Biochemist: The target is a putative pyridoxamine 5'-phosphate oxidase domain-containing protein from Gammaproteobacteria.

Target sequence: MECAPGLDKLLSADNLAFIQKGISISVASRDRRLVPSLSRALACVRSEDSTQLRLVLVASQSQDLLRDINAGSAVAVGFTEPSTHRTLQIKGRDARVEPLSNLDREALARSKKAFGHEIGQLGFDDAFNQRFFHAEPHDLVVIAFTPEVVYQQTPGPGAGGVLKPDPSGQAEPGL

Starting minibinder: MSKEEIIKKLKKFIEENFGDILTDEQIEKLFEFAEEVVRSGKFDEVIKKYAPYLPPGFGLFAYVVNF

This is the structural model for those sequences.
Amino acid sequence: MECAPGLDKLLSADNLAFIQKGISISVASRDRRLVPSLSRALACVRSEDSTQLRLVLVASQSQDLLRDINAGSAVAVGFTEPSTHRTLQIKGRDARVEPLSNLDREALARSKKAFGHEIGQLGFDDAFNQRFFHAEPHDLVVIAFTPEVVYQQTPGPGAGGVLKPDPSGQAEPGL
Amino acid sequence: MSKEEIIKKLKKFIEENFGDILTDEQIEKLFEFAEEVVRSGKFDEVIKKYAPYLPPGFGLFAYVVNF
């Protein structure tokens, strides 16, 4: 396999910021019989080389999902901003389970704060946010994958459409 | 996979991930949402109908049943 293209080939700067800002994240996989498994993630961050997305999950709440990822590597991830219902779906086929790094812990802390502000606008208090993000440190795990396709799933016209990759390519470093 | 199996998987997901976060009434609304979205296949319409009752960003996982 050649070097994986950078995330900016599939995700505009706006969409890349959107998925990392601390919004609602759902994760799915399937077994060999196509029976789905589902869980939620608490945070998303791009890898240091900007080729992969990393999702922080609670392992004890994600056992079926992690089993399926380890067996088949397929993943579908949904990102929804609660206040606007803006939704993107991103799929990949090389998902792997990894332990947390400092990058992931920092992303989790930012996401907890940002999500708390986001849902506070909708009337959810801090106690709700604390419950939403409650996890023992040793119960956290990462799913890392290379995005292959992005769909716009925001309810309304255009839902389910494939988003075109950014034609500007990877000529700009630092993305 | 039958619609009933998908609905059962969604309800399990709802209980496992939100059971300690949401009230019993909120969980029941999520069950109604899951049943209607799967049986009707009209994701956008059902999302709009249930939006006032969904927890933050809840409607997102219904798209993964097309996985």
């Amino acid at each position: 396999m050649e070097c994986a293209p950078g995330l900016d080939k599939l995700l505009s700067a706006d969409n890349l910021a959107f998925i990392q800002k601390g919004i609602s994240i759902s994760v799915a996989s399937r077994d060999r019989r196509l029976v789905p498994s589902l869980s939620r993630a608490l945070a998303c961050v791009r890898s240091e080389d900007s080729t992969q997305l990393r999702l922080v999950l609670v392992a004890s709440q994600s056992q079926d999902l992690l089993r399926d990822i380890n067996a088949g590597s397929a993943v579908a991830v949904g990102f929804t901003e609660p206040s606007t219902h803006r939704t993107l779906q991103i799929k990949g086929r090389d998902a792997r389970v990894e332990p947390l790094s400092n990058l992931d812990r920092e992303a989790l802390a930012r996401s907890k704060k940002a999500f708390g502000h986001e849902i506070g606008q909708l009337g959810f208090d801090d106690a709700f946010n604390q419950r939403f993000f409650h996890a023992e440190p040793h119960d956290l795990v990462v799913i890392a994958f290379t995005p292959e396709v992005v769909y716009q799933q925001t309810p309304g016209p255009g839902a389910g459409g494939v988003l075109k990759p950014d034609p500007s390519g990877q000529a700009e470093p630092g993305l | 996979m039958s619609k009933e199996e998908i609905i059962k998987k969604l309800k399990k997901f709802i209980e496992e991930n939100f059971g300690d976060i949401l009230t019993d009434e909120q969980i029941e609304k999520l069950f109604e949402f899951a049943e209607e979205v799967v049986r009707s296949g009209k994701f956008d319409e059902v999302i709009k109908k249930y939006a006032p009752y969904l927890p933050p960003g809840f409607g997102l996982f219904a798209y993964v049943v097309n996985f």

Structural biologist: All structures and binding changes here come from computational prediction, not from laboratory measurement.

Biochemist: What does N17→L/I21→W do in the binder's first helix?

Structural biologist: It is predicted to impair binding severely. Originally, N17 hydrogen-bonds to target S39 and R40, while I21 rests against target F128, R131 and F132. The mutant cannot be placed reliably. Leucine lacks asparagine's polar amide and tryptophan may be too bulky, but either could be responsible.

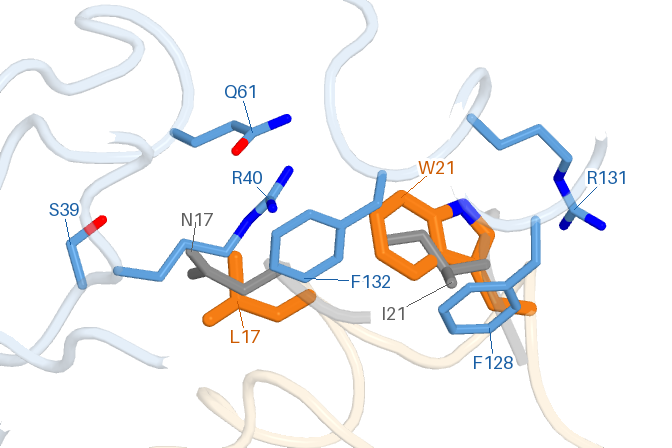
N17→L/I21→W near target S39, R40, F128 and F132, with old side chains gray, new ones orange and target residues blue. These views use one predicted model apiece and draw its polar contacts as dashes; the description keeps to bonds found in a majority of the models.

Biochemist: And I21→A/P56→A?

Structural biologist: Affinity is expected to fall, and the docking becomes uncertain. P56, in a binder loop, normally nestles among target P82, F115, I119, F124 and F128. Both swaps trim side chains facing hydrophobic surface, so lost packing is a plausible cause. The starting design remains the baseline.

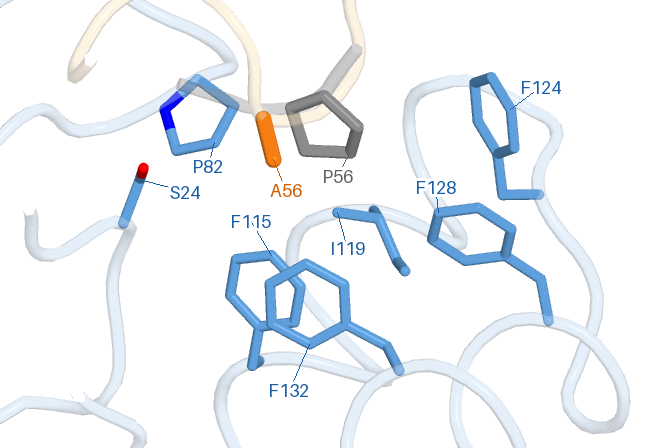
P56→A beside target P82, F115, I119, F124 and F128.

Biochemist: What about P56→H alone?

Structural biologist: That is predicted to impair binding, leaving no trustworthy arrangement of the complex. A larger, polar ring probably suits this greasy pocket less well than compact proline, which also restrains the loop's backbone.

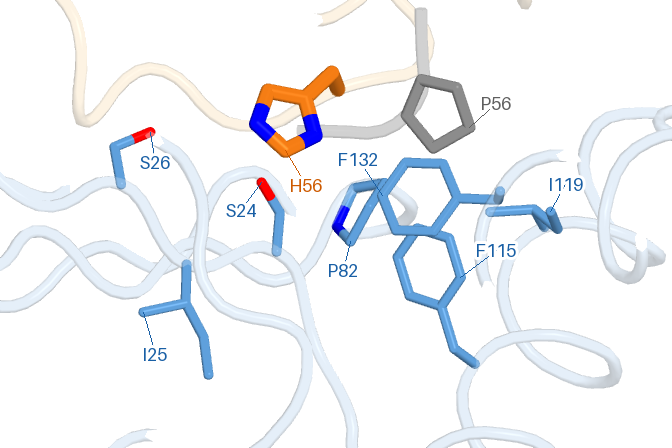
P56→H with target P82, F115, I119 and F132.

Biochemist: How does L10→I fare in the first helix?

Structural biologist: No real change in affinity is expected. Leucine and isoleucine both only graze target L38, so exchanging these similar side chains alters little. The baseline keeps leucine.

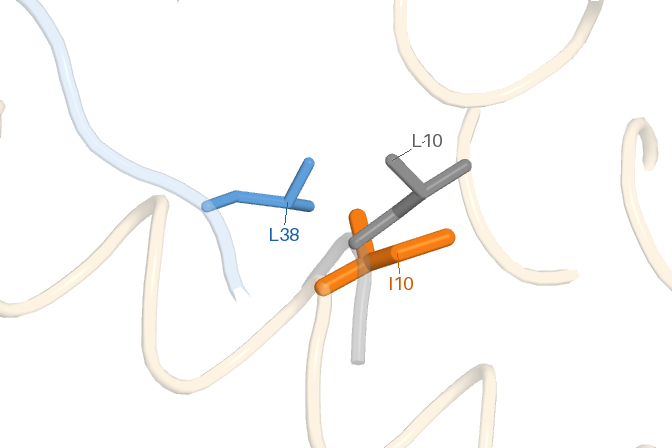
L10→I next to target L38.

Biochemist: What comes of P56→E/G57→H in the loop?

Structural biologist: The pair is expected to reduce affinity, and the binder's position is unresolved. Glutamate brings charge to proline's hydrophobic site, while histidine adds bulk where G57 skims target S24, T80 and P82. Either might be unwelcome.

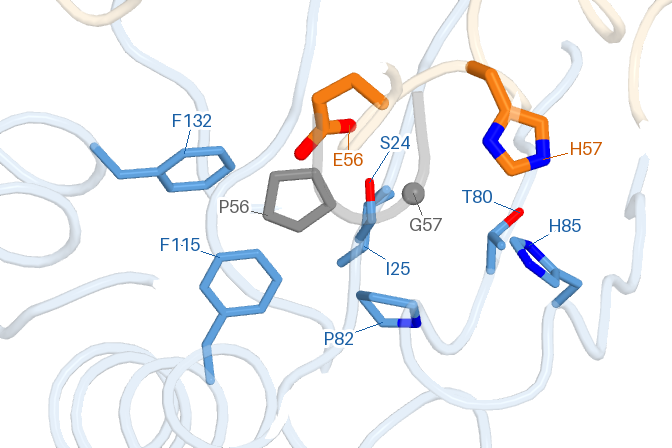
P56→E/G57→H laid onto the earlier design's pose, near target S24, T80, P82 and F115.

Biochemist: And P56→E without its neighbor's swap?

Structural biologist: This too is predicted to impair binding, again without a dependable placement. Glutamate is therefore enough for a setback, perhaps because burying a carboxylate among phenylalanines is costly. Histidine's own effect at 57 remains unknown.

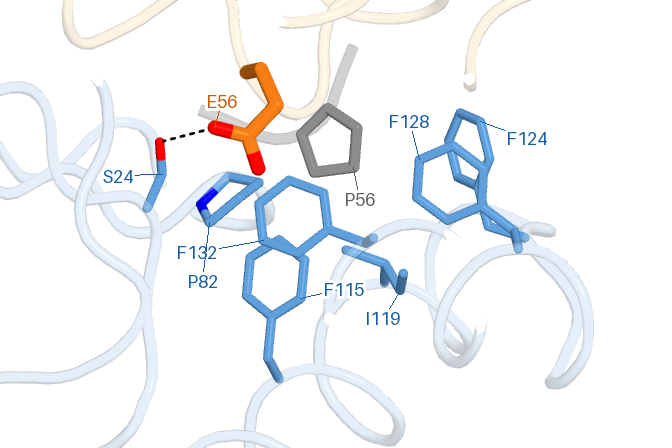
P56→E amid target P82, F115, I119, F124 and F128.

Biochemist: Back in the first helix, what does F13→M do?

Structural biologist: Predicted binding stays about level. F13 lies against target L38 and S39, and methionine keeps only the L38 contact. A flexible hydrophobic chain apparently substitutes adequately for the ring, but the baseline retains phenylalanine.

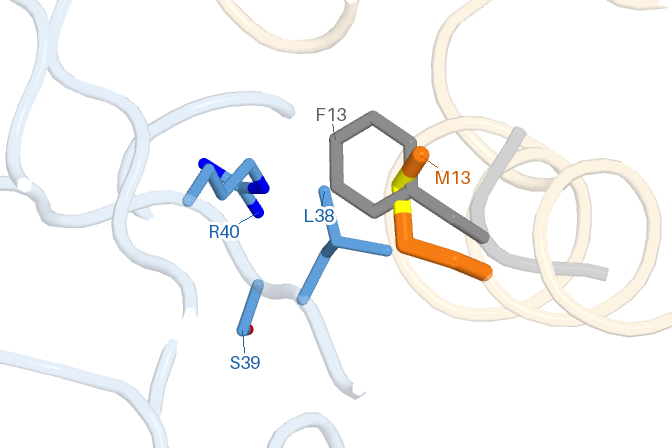
F13→M alongside target L38, S39 and R40.

Biochemist: What about F61→Y, toward the binder's C-terminus?

Structural biologist: It is predicted to improve binding and becomes the baseline. The contacts don't explain why. Phenylalanine brushes target S26, tyrosine with its added hydroxyl has no consistent partner, and binder V64 loses its contact with target A28.

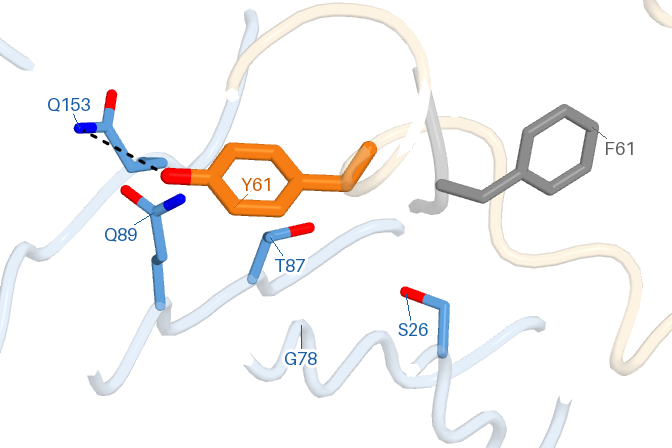
F61→Y near target S26, G78, T87 and Q89.

Biochemist: How does P56→V do on that background?

Structural biologist: Reduced affinity is expected. Valine reaches target F128 and F132, and binder P55 picks up target F124, but position 56 no longer meets P82, F115 or I119. Hydrophobicity alone seems insufficient, and proline's shape or rigidity probably matters.

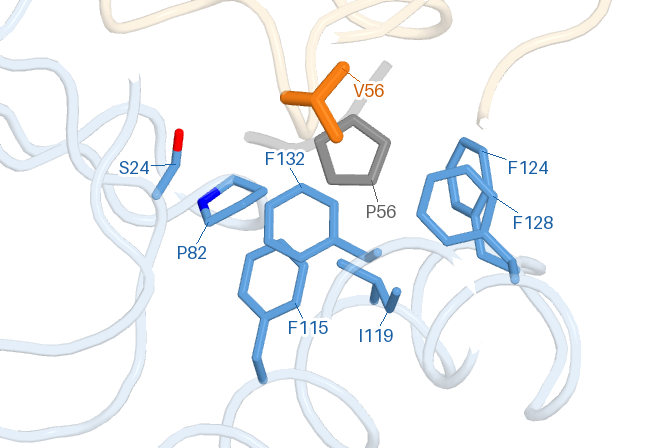
P56→V with target P82, F115, I119, F128 and F132.

Biochemist: And K9→V in the first helix?

Structural biologist: That swap is expected to enhance affinity, so it joins Y61 in the baseline. Lysine makes only glancing contact with target V35, P36 and D64, whereas valine settles against P36. A short nonpolar side chain plausibly matches that proline ring better than a long charged one.

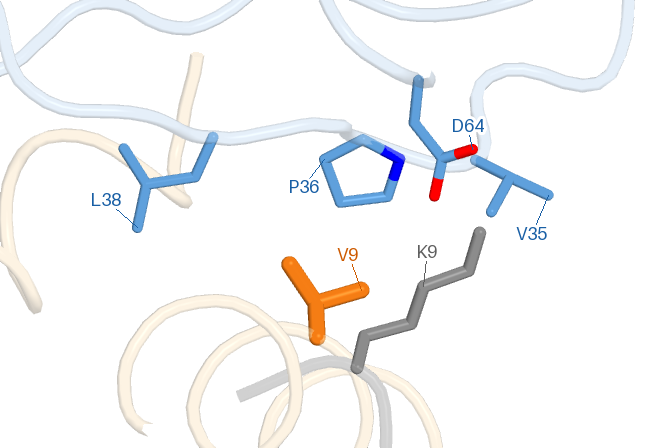
K9→V beside target V35, P36, L38 and D64.

Biochemist: What happens with I47→F/L60→N/V64→L/N66→D?

Structural biologist: Together they are predicted to improve binding, and all four carry forward. F47, in the third helix, reaches target H85, where isoleucine had no lasting contact. Binder L64 spreads across target S26, L38, A76, V77 and Q89, whereas valine met A28. N60 gives up leucine's contact with target T80, and position 66 stays unengaged.

Elsewhere, binder Y63 gains target Q89 and Q153, and V65 gains P36, while binder F18 leaves target R40. Broader coverage by the larger hydrophobic residues may explain the result, though no single swap can take the credit.

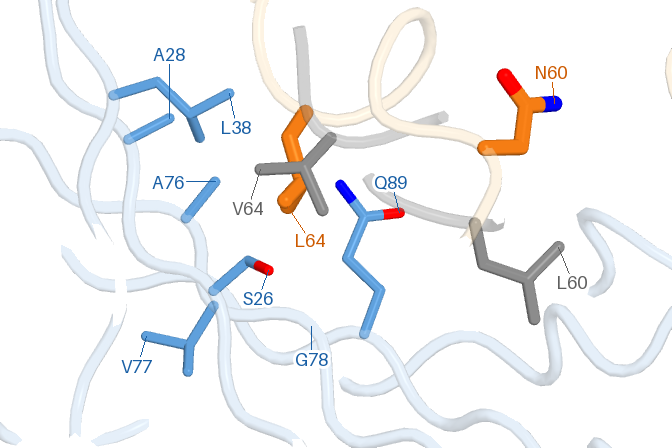
V64→L and L60→N near target S26, A28, L38, A76, V77 and Q89.

Biochemist: How about F13→T/N17→L/D44→T/F47→E?

Structural biologist: A large drop in affinity is expected, so the baseline stands. T13 keeps target L38 but loses S39 and R40. L17 still touches target S39, R40 and Q61, but without asparagine's hydrogen bonds to them. In the third helix, T44 loses a hydrogen bond to the backbone of target G156, and E47 lets go of target H85.

New hydrogen bonds from binder P56's backbone to target S24 and from N60 to T80 apparently cannot compensate. N17→L has now appeared in two steep predicted declines, which is suggestive, but it is accompanied both times.

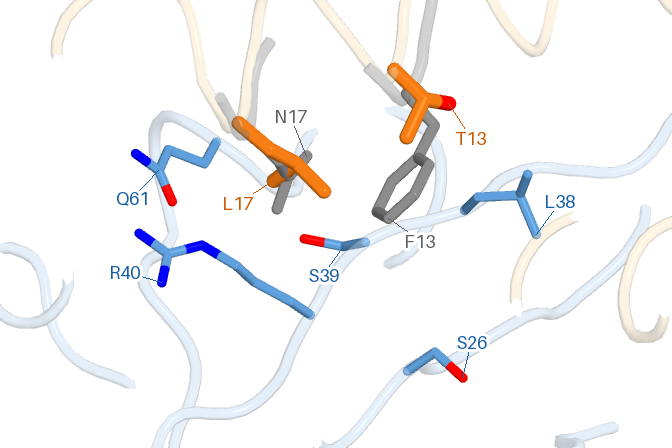
N17→L and F13→T with target L38, S39, R40 and Q61.

Biochemist: What does P56→Q/L64→V give?

Structural biologist: It is predicted to impair binding sharply. Glutamine contacts target P82, H85 and L122, abandoning F115, I119, F124 and F128. Binder V64 holds target S26 and V77 and regains A28, but loses L38, A76 and Q89. New contacts from binder L10, F18 and F58 seem not to offset this. Both sites may suffer, and the baseline keeps proline and leucine.

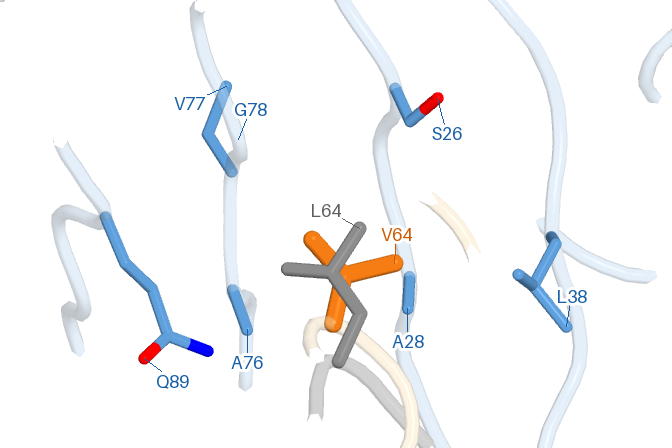
L64→V against target S26, A28, L38, A76, V77 and Q89.

Biochemist: And M1→Q/V65→L, at opposite ends of the binder?

Structural biologist: Enhanced affinity is expected, making this the new baseline. Glutamine preserves methionine's contact with target P36 and adds a hydrogen bond to the backbone of target L34. L65 stays on P36 but drops valine's contact with target L38. Binder E5 also gains target V35, and Y63 gains G78 and T87, while G57 loses a backbone hydrogen bond to target S24. The added contacts could help, but the swaps' shares cannot be separated.

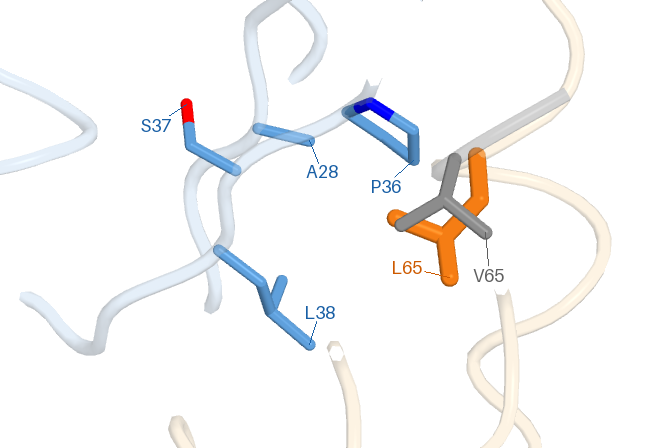
V65→L near target A28, P36, S37 and L38.

Biochemist: What about I6→V in the first helix?

Structural biologist: The prediction is essentially unchanged binding. Isoleucine only just reaches target P36, and the shorter valine has no persistent contact, suggesting there was little to lose. I6 stays.

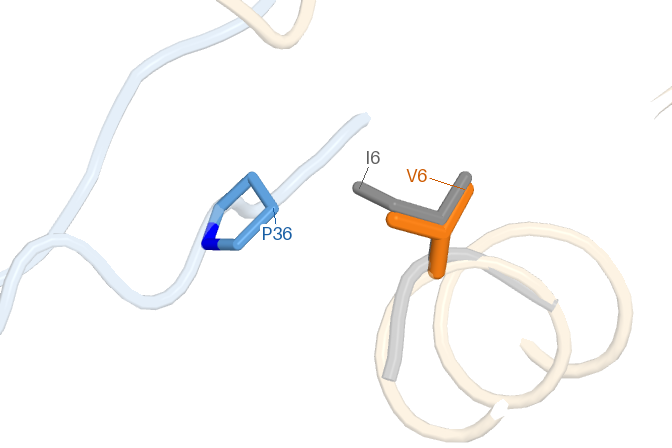
I6→V beside target P36.

Biochemist: How does V9→Y/I21→H/G57→L/L64→S fare?

Structural biologist: It is expected to reduce affinity greatly, with no credible docked structure. Tyrosine and leucine add bulk where V9 meets target P36 and G57 skirts target S24, T80 and P82. Histidine brings polarity to I21's site by target F128 and F132, and serine removes L64's hydrophobic cover over target S26 and A76 through G78. Any of these could contribute.

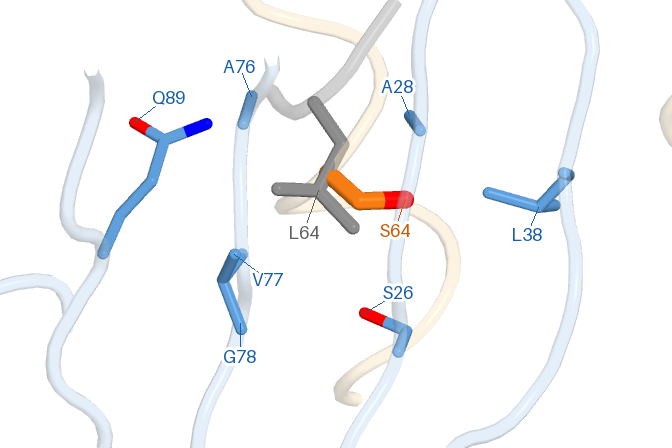
L64→S with target S26, A76, V77 and G78.

Biochemist: Which design comes out best overall?

Structural biologist: The one carrying M1→Q/K9→V/I47→F/L60→N/F61→Y/V64→L/V65→L/N66→D. It is predicted to bind far better than the start, and its interface is modelled with confidence.

Final sequence: QSKEEIIKVLKKFIEENFGDILTDEQIEKLFEFAEEVVRSGKFDEVFKKYAPYLPPGFGNYAYLLDF

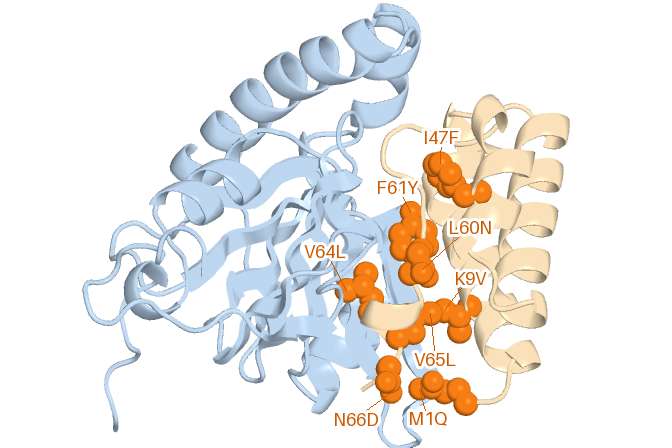
The whole final complex, with the target pale blue, the binder pale orange and side chains that differ from the start as orange spheres.

Biochemist: So what does this target want from a binder?

Structural biologist: The predictions most clearly favor proline at binder position 56, in the hydrophobic pocket around target F115, I119, F124 and F128. They also favor valine over lysine at 9, against target P36, and tyrosine at 61, which in the final design lies on target S26 and L38. Position 13 accepts phenylalanine or methionine against target L38, and conservative swaps at 6 and 10 matter little.

Other preferences are less certain because they rest on combined swaps. Binder N17 supplies hydrogen bonds around target S39 and R40, I21 offers a medium aliphatic chain to target F128 and F132, and L64 covers the target's strands at S26 and A76 through G78. F47 adds a ring against target H85, and Q1 a polar link to the L34 backbone. Never swapped, but also at the modelled interface, are binder K12, in a salt bridge with target D64, and the aromatic Y63 and F67, lying across the strands.

The predictions argue against replacing P56, even with valine. More tentatively, they disfavor removing the amide at 17, changing the size or polarity of 21, or shortening the leucine at 64.